An antibody Fv against a LarC family nickel insertion protein

How do you grip a surface that carries both kinds of charge? The site on this LarC family nickel insertion protein, from Nitrolancea hollandica, mixes glutamate, aspartate and arginine with aliphatic and aromatic side chains. A binder has to cover the greasy parts while leaving the polar groups a partner, or at least access to water.

Here is the target: MDVYLTPIIMKRGRPATKVSVICESPLRREIEHVLMRHSTTLGLRTMPLDRTKAGRRIEEVVTRWGDVRVKLKIWRGRVLEAVPEYADCLAIQRETGIPIRLIYGEVVRIAEAYVGRRMEGDE

And here is the starting Fv: VH: EVQLVESGGDLVKPGGSLKLSCAASGFTFDDYQMSWVRQTPDKRLEWVATISALTSRTYYPDTVKGRFTISRDNAKNTLYLQMSSLKSEDTAMYYCTRTEINLPQNSPAIDYWGQGTSVTVSS VL: NIMMTQSPSSLAVSAGEKVTMNCKSSQSLSQGLFGPKRLAWYQQKPGQSPKLLIYWISNRYSGVPDRFTGSGSGTDFTLTISSVQTEDLAVYYCHQIVSSSQQTFGGGTKLEIK

The predicted pose of the binder on its target:
């Protein structure tokens, strides 16, 4: 659920604030009640929104320096991206002095073999 | 050529402490993840602790976390397990193990086991 | 936490017979990209330390005879010995490593030779 405020100019140049709420459909009635109770409005505009969202998974790569989390973006059953968790790589650099570029690159090398592949649950 | 030789196993009373050592030879010790695995009298194997190559990152199961500390001295090619607050269920043969992570595509496995050192915790 | 269950707990066969033993995980090891690659089998002969037999479900480690075959997916994994030899008397363990902090062995299967 997101709430944001937009400065607007109303008729005759009156300054005002537009309140916008993004919520899941089951919460619509509750959000409408709150907005009607706590503002001067007599009505609200509502519209359904479609959102396209990729799948996400976190998996660990075992390296000789420790485990590094890899964030996977999954789309239609395939791995679209595999991105090392930068904070894990940075922690290893701080402990070892090994340049983060080398740590990050090693994890990318391991994970890159899977980019474009189907997430194989059954095979 | 690869050798892992454990020592320091003993009979101790509950609540006691013991430090195990593992002398490694025949390979570049710094390059390998090392672990302790124990075998209880009923022949079950239980992972006890892991330490990463080149770093001080350590990993423990809940059964020993806070009581056991794995460490390594890369200059001496030696792995250690400091055990404290020992319980009767810690009675086991303790193996020093090497994990190979360069098997194809990050498929870690224990490729060498030491001969073990026996720890008995009884009153 | 992933539990590994091996069956049978023991079996006895004659030399030359085929043996299959099973390892079952409490969760699918086929989830994600790395799960299937982190299952291994170990052989422990009497009086010896365990030795790596199979890694990545089905790959024989160096020096392991062709009669040893690993397979499986999801939650169900098998180790097969196509023609058992007298030197195969051992306990066999499966092992999973989801991460350095999550590693579990199965309870073992004892193979005896009649």
């Amino acid at each position: 659920m997101d709430v944001y405020l937009t400065p607007i100019i109303m008729k005759r140049g009156r300054p005002a604030t537009k309140v916008s709420v993004i919520c899941e459909s089951p919460l619509r009635r509750e959000i409408e009640h709150v907005l009607m109770r706590h503002s001067t409005t007599l009505g609200l505009r509502t519209m359904p929104l479609d959102r396209t969202k990729a799948g996400r998974r976190i998996e660990e790569v075992v390296t000789r320096w420790g485990d590094v989390r890899v964030k996977l973006k999954i789309w239609r059953g395939r791995v679209l991206e595999a991105v090392p968790e930068y904070a894990d790589c940075l922690a290893i650099q701080r402990e070892t002095g090994i340049p983060i570029r080398l740590i990050y690159g090693e994890v990318v090398r391991i994970a890159e073999a899977y980019v474009g592949r189907r997430m194989e649950g059954d095979e | 050529e690869v050798q892992l030789v454990e020592s320091g196993g003993d009979l101790v009373k509950p609540g006691g402490s013991l430090k195990l050592s593992c002398a490694a030879s025949g390979f570049t010790f710094d390059d390998y993840q090392m672990s302790w695995v124990r075998q209880t009298p009923d022949k079950r194997l239980e992972w006890v602790a892991t330490i990463s190559a080149l770093t001080s990152r350590t990993y423990y199961p809940d059964t020993v976390k806070g009581r056991f500390t794995i460490s390594r001295d890369n200059a001496k090619n030696t792995l250690y397990l400091q055990m404290s607050s020992l319980k009767s269920e810690d009675t086991a043969m303790y193996y020093c193990t090497r994990t190979e992570i360069n098997l194809p595509q990050n498929s870690p496995a224990i490729d060498y086991w030491g001969q073990g050192t026996s720890v008995t915790v009884s009153s | 936490n992933i539990m590994m269950t091996q069956s049978p707990s023991s079996l006895a066969v004659s030399a030359g017979e085929k043996v299959t033993m099973n390892c079952k995980s409490s969760q699918s090891l086929s989830q994600g990209l790395f799960g299937p690659k982190r299952l291994a089998w170990y052989q422990q002969k009497p009086g010896q330390s365990p030795k790596l037999l199979i890694y990545w479900i089905s790959n024989r480690y160096s020096g392991v005879p062709d009669r040893f075959t690993g397979s499986g997916s999801g939650t169900d994994f098998t180790l097969t010995i196509s023609s058992v030899q007298t030197e195969d008397l051992a306990v066999y363990y499966c092992h999973q490593i989801v991460s350095s902090s999550q590693q579990t062995f199965g309870g073992g299967t004892k193979l005896e030779i009649k």

Nobody has measured binding here; every structure and outcome comes from computational prediction. Binder residues always carry HC or LC, for heavy or light chain, and unlabelled residues belong to the target. Numbering runs sequentially along each chain and follows no antibody scheme.

At the outset, the heavy chain's second loop lies against Arg64 and Trp65, with HC Arg57 forming a salt bridge to Glu95. The light chain's first loop covers Glu59 and Tyr114, and LC Ser100 hydrogen bonds to Asp67. We compare each design with the best so far, the incumbent.

We begin with HC Ser52Ala and LC Lys37Ile, and predicted affinity increases. In the second heavy loop, the serine only grazes the target, whereas the alanine rests against Trp65, a natural neighbour for a methyl group. In the first light loop, the lysine's hydrogen bond and packing with Tyr114 disappear, and the isoleucine finds no lasting partner. The pose also shifts, so we cannot assign the gain to either mutation. Both go forward in the new incumbent.

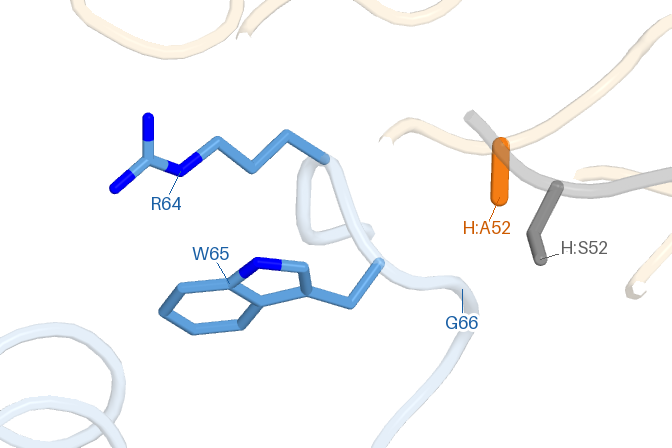
HC Ser52Ala beside Arg64, Trp65 and Gly66, with the old side chain gray, the new one orange and target residues blue, as in all the close-ups. In every panel, a dashed line is a polar contact in that particular model; the discussion ignores those that don't recur across predictions.

Next comes LC Ser100Phe, in the third light loop, which scores below the incumbent. The ring packs against Val62, Gly66 and Asp67, and the backbone hydrogen bond to Asp67 survives, but the hydroxyl's bond is gone. So is a salt bridge from HC Asp31 to Arg64. Added packing apparently cannot repay these polar losses.

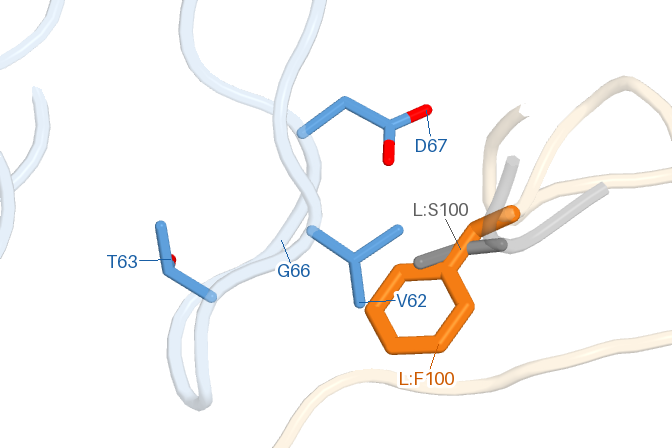
LC Ser100Phe with Val62, Thr63, Gly66 and Asp67.

HC Asn102Ser, in the third heavy loop, leaves predicted binding about the same. The asparagine only brushes Glu106 and the shorter serine has no steady contact, so there seems little to lose. A tie like this leaves the incumbent in place.

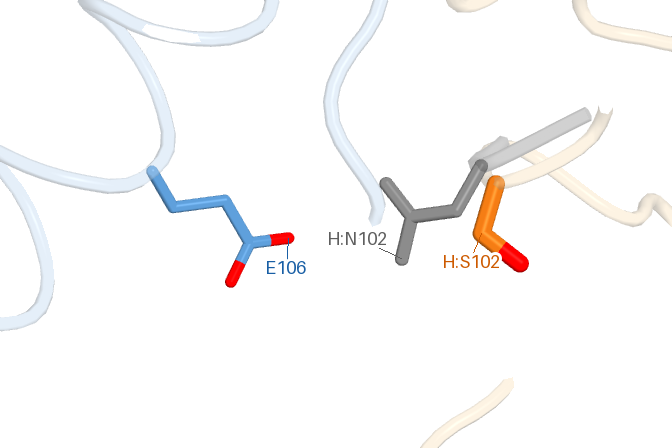
HC Asn102Ser near Glu106.

Now take HC Asn106Leu with LC Ser30Lys: the calculation has no real preference. HC Asn106 hydrogen bonds to the backbone of Arg109 and packs on Ile110, both in a helix; leucine simply packs on both. The lysine likewise replaces a hydrogen bond to Glu120 with packing, and forms no salt bridge despite the opposite charges.

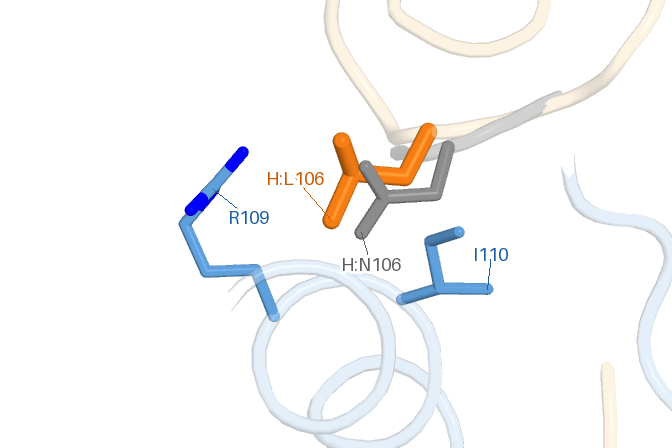
HC Asn106Leu against Arg109 and Ile110.

HC Ala53Gly with LC Ser99Arg scores level with the incumbent. The arginine makes a salt bridge to Glu60, which the serine hardly reaches. The glycine keeps the backbone hydrogen bond to Arg64 but loses the methyl's packing, and HC Ile101 also leaves Arg64. A new ion pair need not be a net gain, perhaps because both charges must give up water.

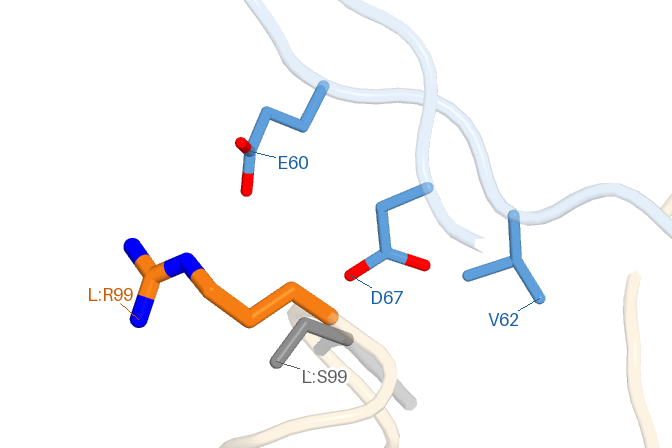
LC Ser99Arg with Glu60, Val62 and Asp67.

With LC Ser30His and LC Phe34Leu, predicted affinity holds steady. The histidine gives up the hydrogen bond to Glu120. The leucine preserves the phenylalanine's backbone bond to Arg118 and its packing on Arg118 and Glu120, and adds Met119. In this pose, an aromatic ring looks optional.

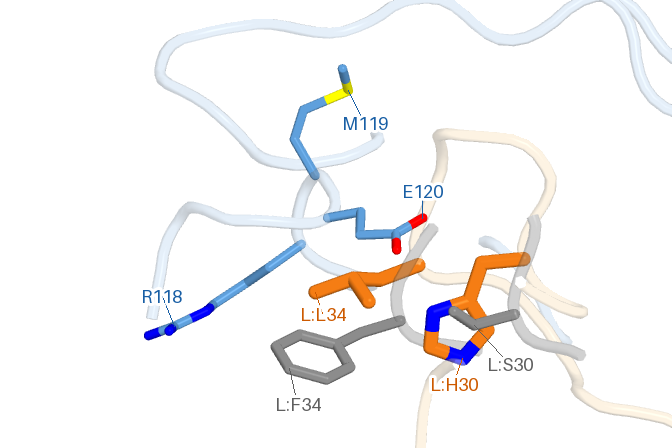
LC Phe34Leu and LC Ser30His beside Arg118, Met119 and Glu120.

HC Ala53Pro together with HC Ile101Val is disfavored by the calculation. Proline still packs on Arg64, but it has no amide hydrogen, and the backbone hydrogen bond disappears. Valine, one carbon shorter than isoleucine, keeps Thr63 and loses Arg64. Both mutations loosen the hold on the same residue, and either could be responsible.

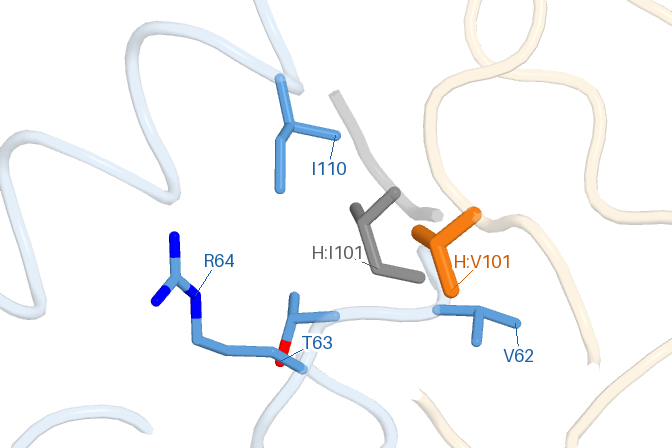
HC Ile101Val with Val62, Thr63, Arg64 and Ile110.

Back in the first light loop, LC Gly32Phe is expected to make little difference. The glycine's backbone bond to Glu120 gives way to a backbone bond to Arg57, while LC Leu33 loses Met119 and LC Phe34 loses its packing on Arg118. The loop seems to make room for the ring without putting it to use.

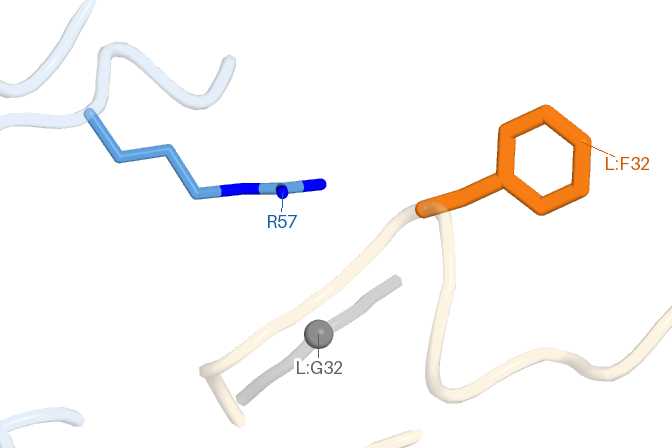
LC Gly32Phe near Arg57, with the old binder laid onto the new pose.

Pair HC Asn106Thr with LC Phe34Tyr, and predicted binding is essentially unchanged. Threonine keeps the packing on Ile110 without the bond to Arg109, again suggesting that this bond is dispensable. Tyrosine stays on Arg118 and trades Glu120 for Arg117, with no hydrogen bond from its hydroxyl.

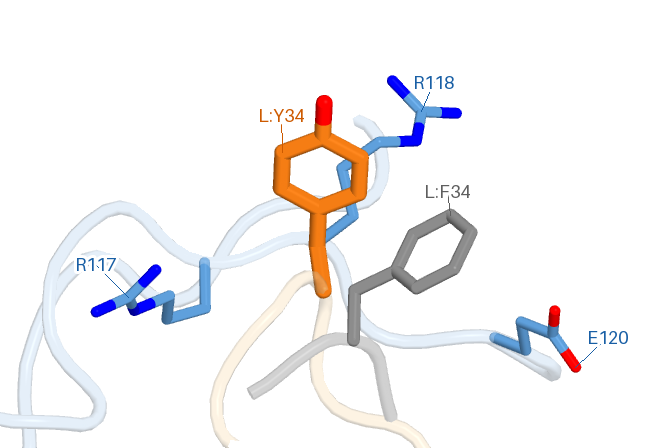
LC Phe34Tyr among Arg117, Arg118 and Glu120.

For LC Leu33Glu with LC Ser100Lys, predicted binding is far weaker. In the incumbent, the leucine lies on Tyr114 and Met119, and the serine bonds to Asp67. The model cannot place the variant with confidence, so we have no new contacts to read. A carboxylate on a hydrophobic patch near Glu120 could be costly, as could losing the serine's hydroxyl.

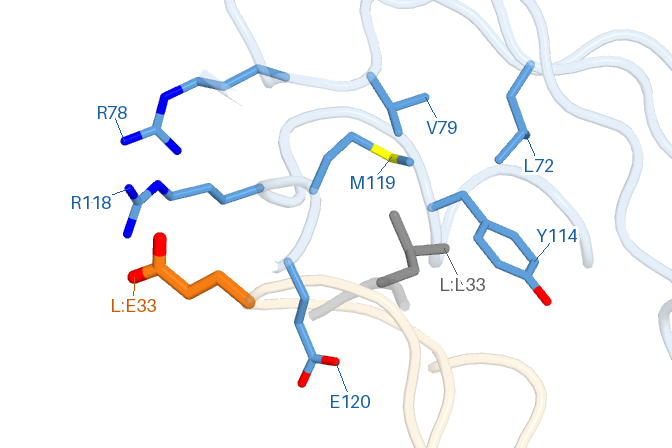
LC Leu33Glu laid onto the incumbent's pose, near Tyr114, Met119 and Glu120.

HC Asp31Tyr with HC Asn106Gly is favored by the calculation. In the first heavy loop, a salt bridge to Arg64 becomes packing by tyrosine, whose ring suits an arginine's flat guanidinium and aliphatic stem. The glycine drops the bond to Arg109 and scarcely meets Ile110. The tyrosine is a tempting explanation, but glycine may also ease its loop's conformation, and neither is tested alone. This design becomes the incumbent, carrying both mutations.

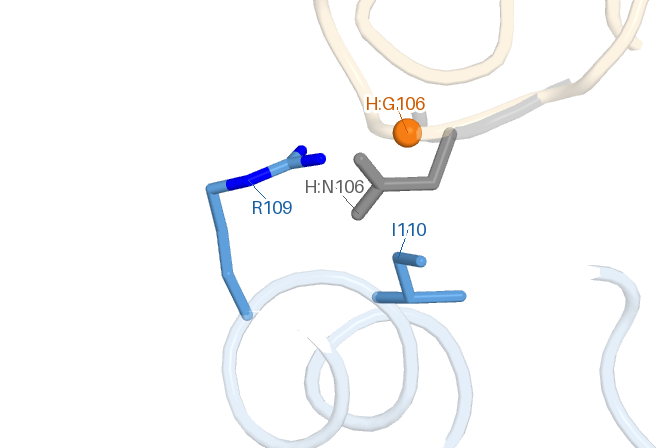
HC Asn106Gly beside Arg109 and Ile110.

Nearby, HC Gln33Arg is expected neither to help nor to hurt. The glutamine only skims Val62 through Arg64; the arginine packs on Val62 and hydrogen bonds to the backbone of Thr63. The contacts look better, and they do not explain the tie.

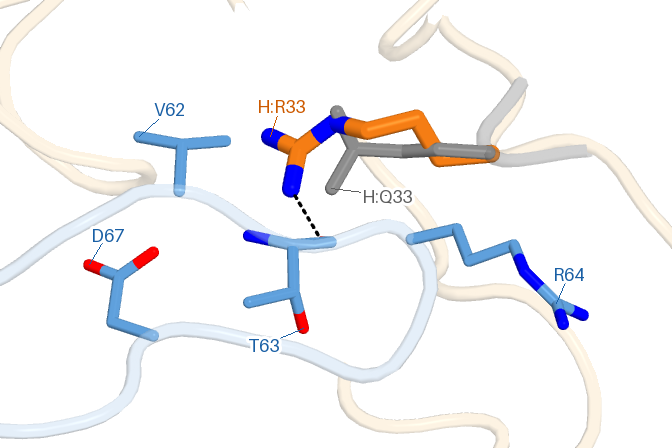
HC Gln33Arg with Val62, Thr63, Arg64 and Asp67.

LC Leu33Lys also scores alongside the incumbent. Packing on Val79, Tyr114 and Met119 is replaced by a backbone bond to Glu120, and LC Phe34 gains backbone bonds to Glu59 and Arg117. The loop appears to compensate. So losing the leucine, or adding just any charge here, is unlikely to explain the earlier result with glutamate.

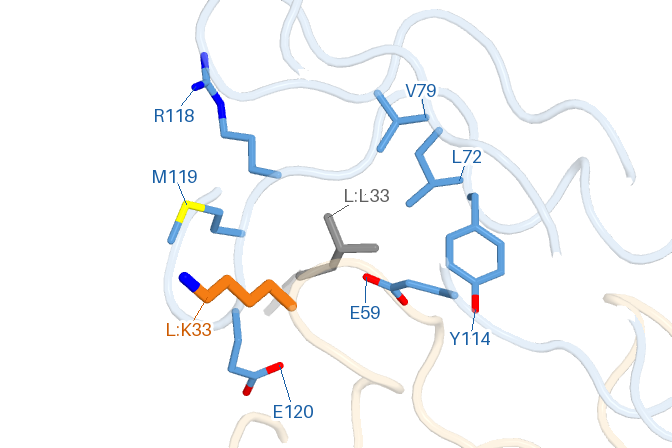
LC Leu33Lys with surrounding residues including Glu59, Tyr114, Met119 and Glu120.

With HC Tyr31Glu and HC Arg57Gly, predicted affinity decreases sharply. These mutations remove the ring on Arg64 and the salt bridge to Glu95, and no reliable pose emerges. Since earlier incumbents manage with an acidic HC Asp31, suspicion falls more on losing the arginine, though the pair does not prove it.

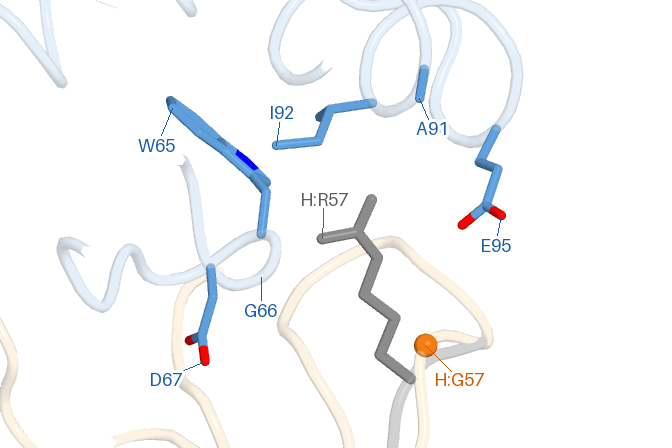
HC Arg57Gly with nearby residues including Trp65, Asp67 and Glu95.

HC Ala53Gly, now on its own, leaves predicted affinity where it was. The packing on Arg64 goes, the backbone bond stays, and HC Tyr59 gains a bond to the backbone of Asp67. Set beside the proline design, this suggests that the backbone matters more here than the methyl.

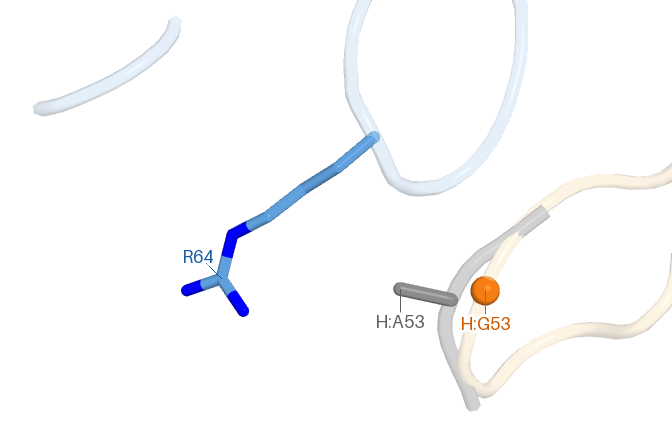
HC Ala53Gly next to Arg64.

HC Asn102Glu with LC Val98Gly is expected to hurt badly. The glutamate forms a salt bridge with Arg64, but it also sits close to Glu106, which the asparagine merely brushes. HC Tyr31 comes off Arg64 and HC Ile101 off Ile110. Charge repulsion and disturbed packing are plausible causes, and would fit the indifference to neutral serine. The valine hardly contacts Glu60, but glycine could also slacken the third light loop.

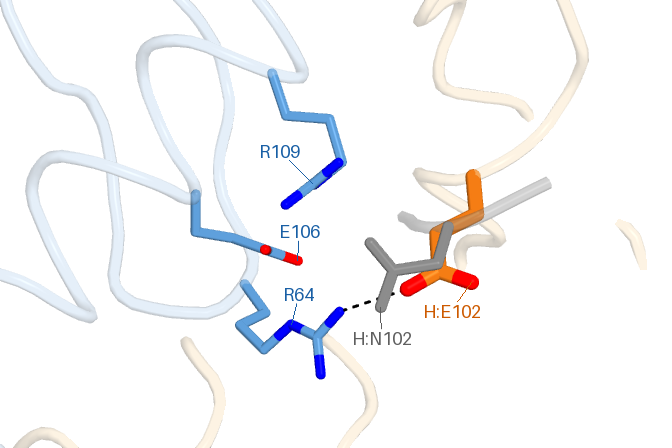
HC Asn102Glu with Arg64, Glu106 and Arg109.

With LC Gly32Ser, predicted binding is stronger. The glycine's backbone bond to Glu120 is replaced by a hydrogen bond from the serine to Glu59, on a strand. The neighbours follow: LC Leu33 and LC Phe34 gain packing on Glu59, and LC Leu33 a backbone bond, while LC Ser28 and LC Ser30 release Glu120. A small hydroxyl seems to anchor the loop on this carboxylate in a way phenylalanine cannot. We keep the mutation.

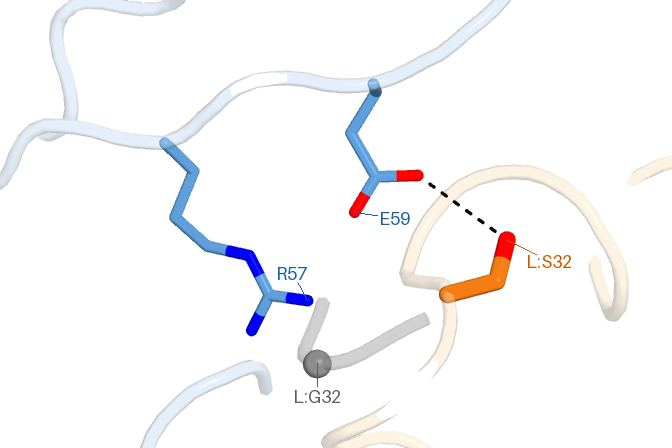
LC Gly32Ser with Arg57 and Glu59, the old binder laid onto the new pose.

That design is the best overall. It carries HC Asp31Tyr, HC Ser52Ala, HC Asn106Gly, LC Gly32Ser and LC Lys37Ile, and its predicted binding is far stronger than the starting Fv's, although the modelled interface is only moderately confident.

Here is its sequence: VH: EVQLVESGGDLVKPGGSLKLSCAASGFTFDYYQMSWVRQTPDKRLEWVATIAALTSRTYYPDTVKGRFTISRDNAKNTLYLQMSSLKSEDTAMYYCTRTEINLPQGSPAIDYWGQGTSVTVSS VL: NIMMTQSPSSLAVSAGEKVTMNCKSSQSLSQSLFGPIRLAWYQQKPGQSPKLLIYWISNRYSGVPDRFTGSGSGTDFTLTISSVQTEDLAVYYCHQIVSSSQQTFGGGTKLEIK

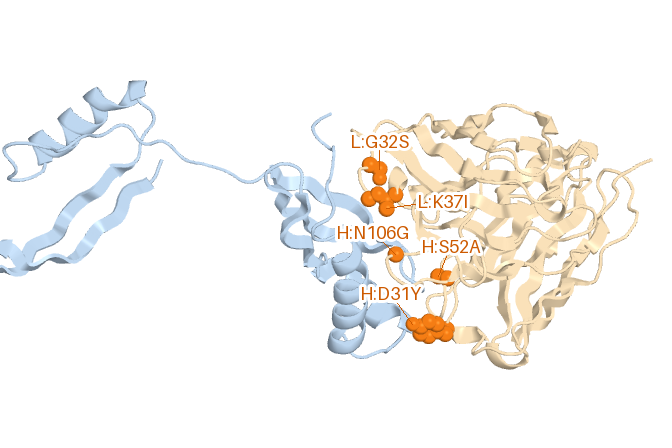
The final complex, target pale blue and binder pale orange, with side chains that differ from the start as orange spheres.

So what does this target want? The predictions favor a close hold on the Arg64 and Trp65 loop: a ring at HC Tyr31, aliphatic packing from HC Ala52 and HC Ile101, and an available backbone at HC Ala53, with HC Arg57 paired to Glu95. Much of that evidence comes from paired mutations. On the light chain, they favor small hydroxyls facing carboxylates, LC Ser32 at Glu59 and LC Ser100 at Asp67. LC Phe34 and LC Ile37 end up covering Tyr114, and LC Leu33 covers Met119, though this loop tolerates several substitutions. HC Gly106 suggests that no side chain is needed opposite Ile110.

The predictions disfavor a bulky replacement for LC Ser100 and, less certainly, proline in place of HC Ala53, loss of HC Arg57, and glutamate in place of HC Asn102 or LC Leu33. Above all, they give no automatic reward for an extra salt bridge or a larger side chain.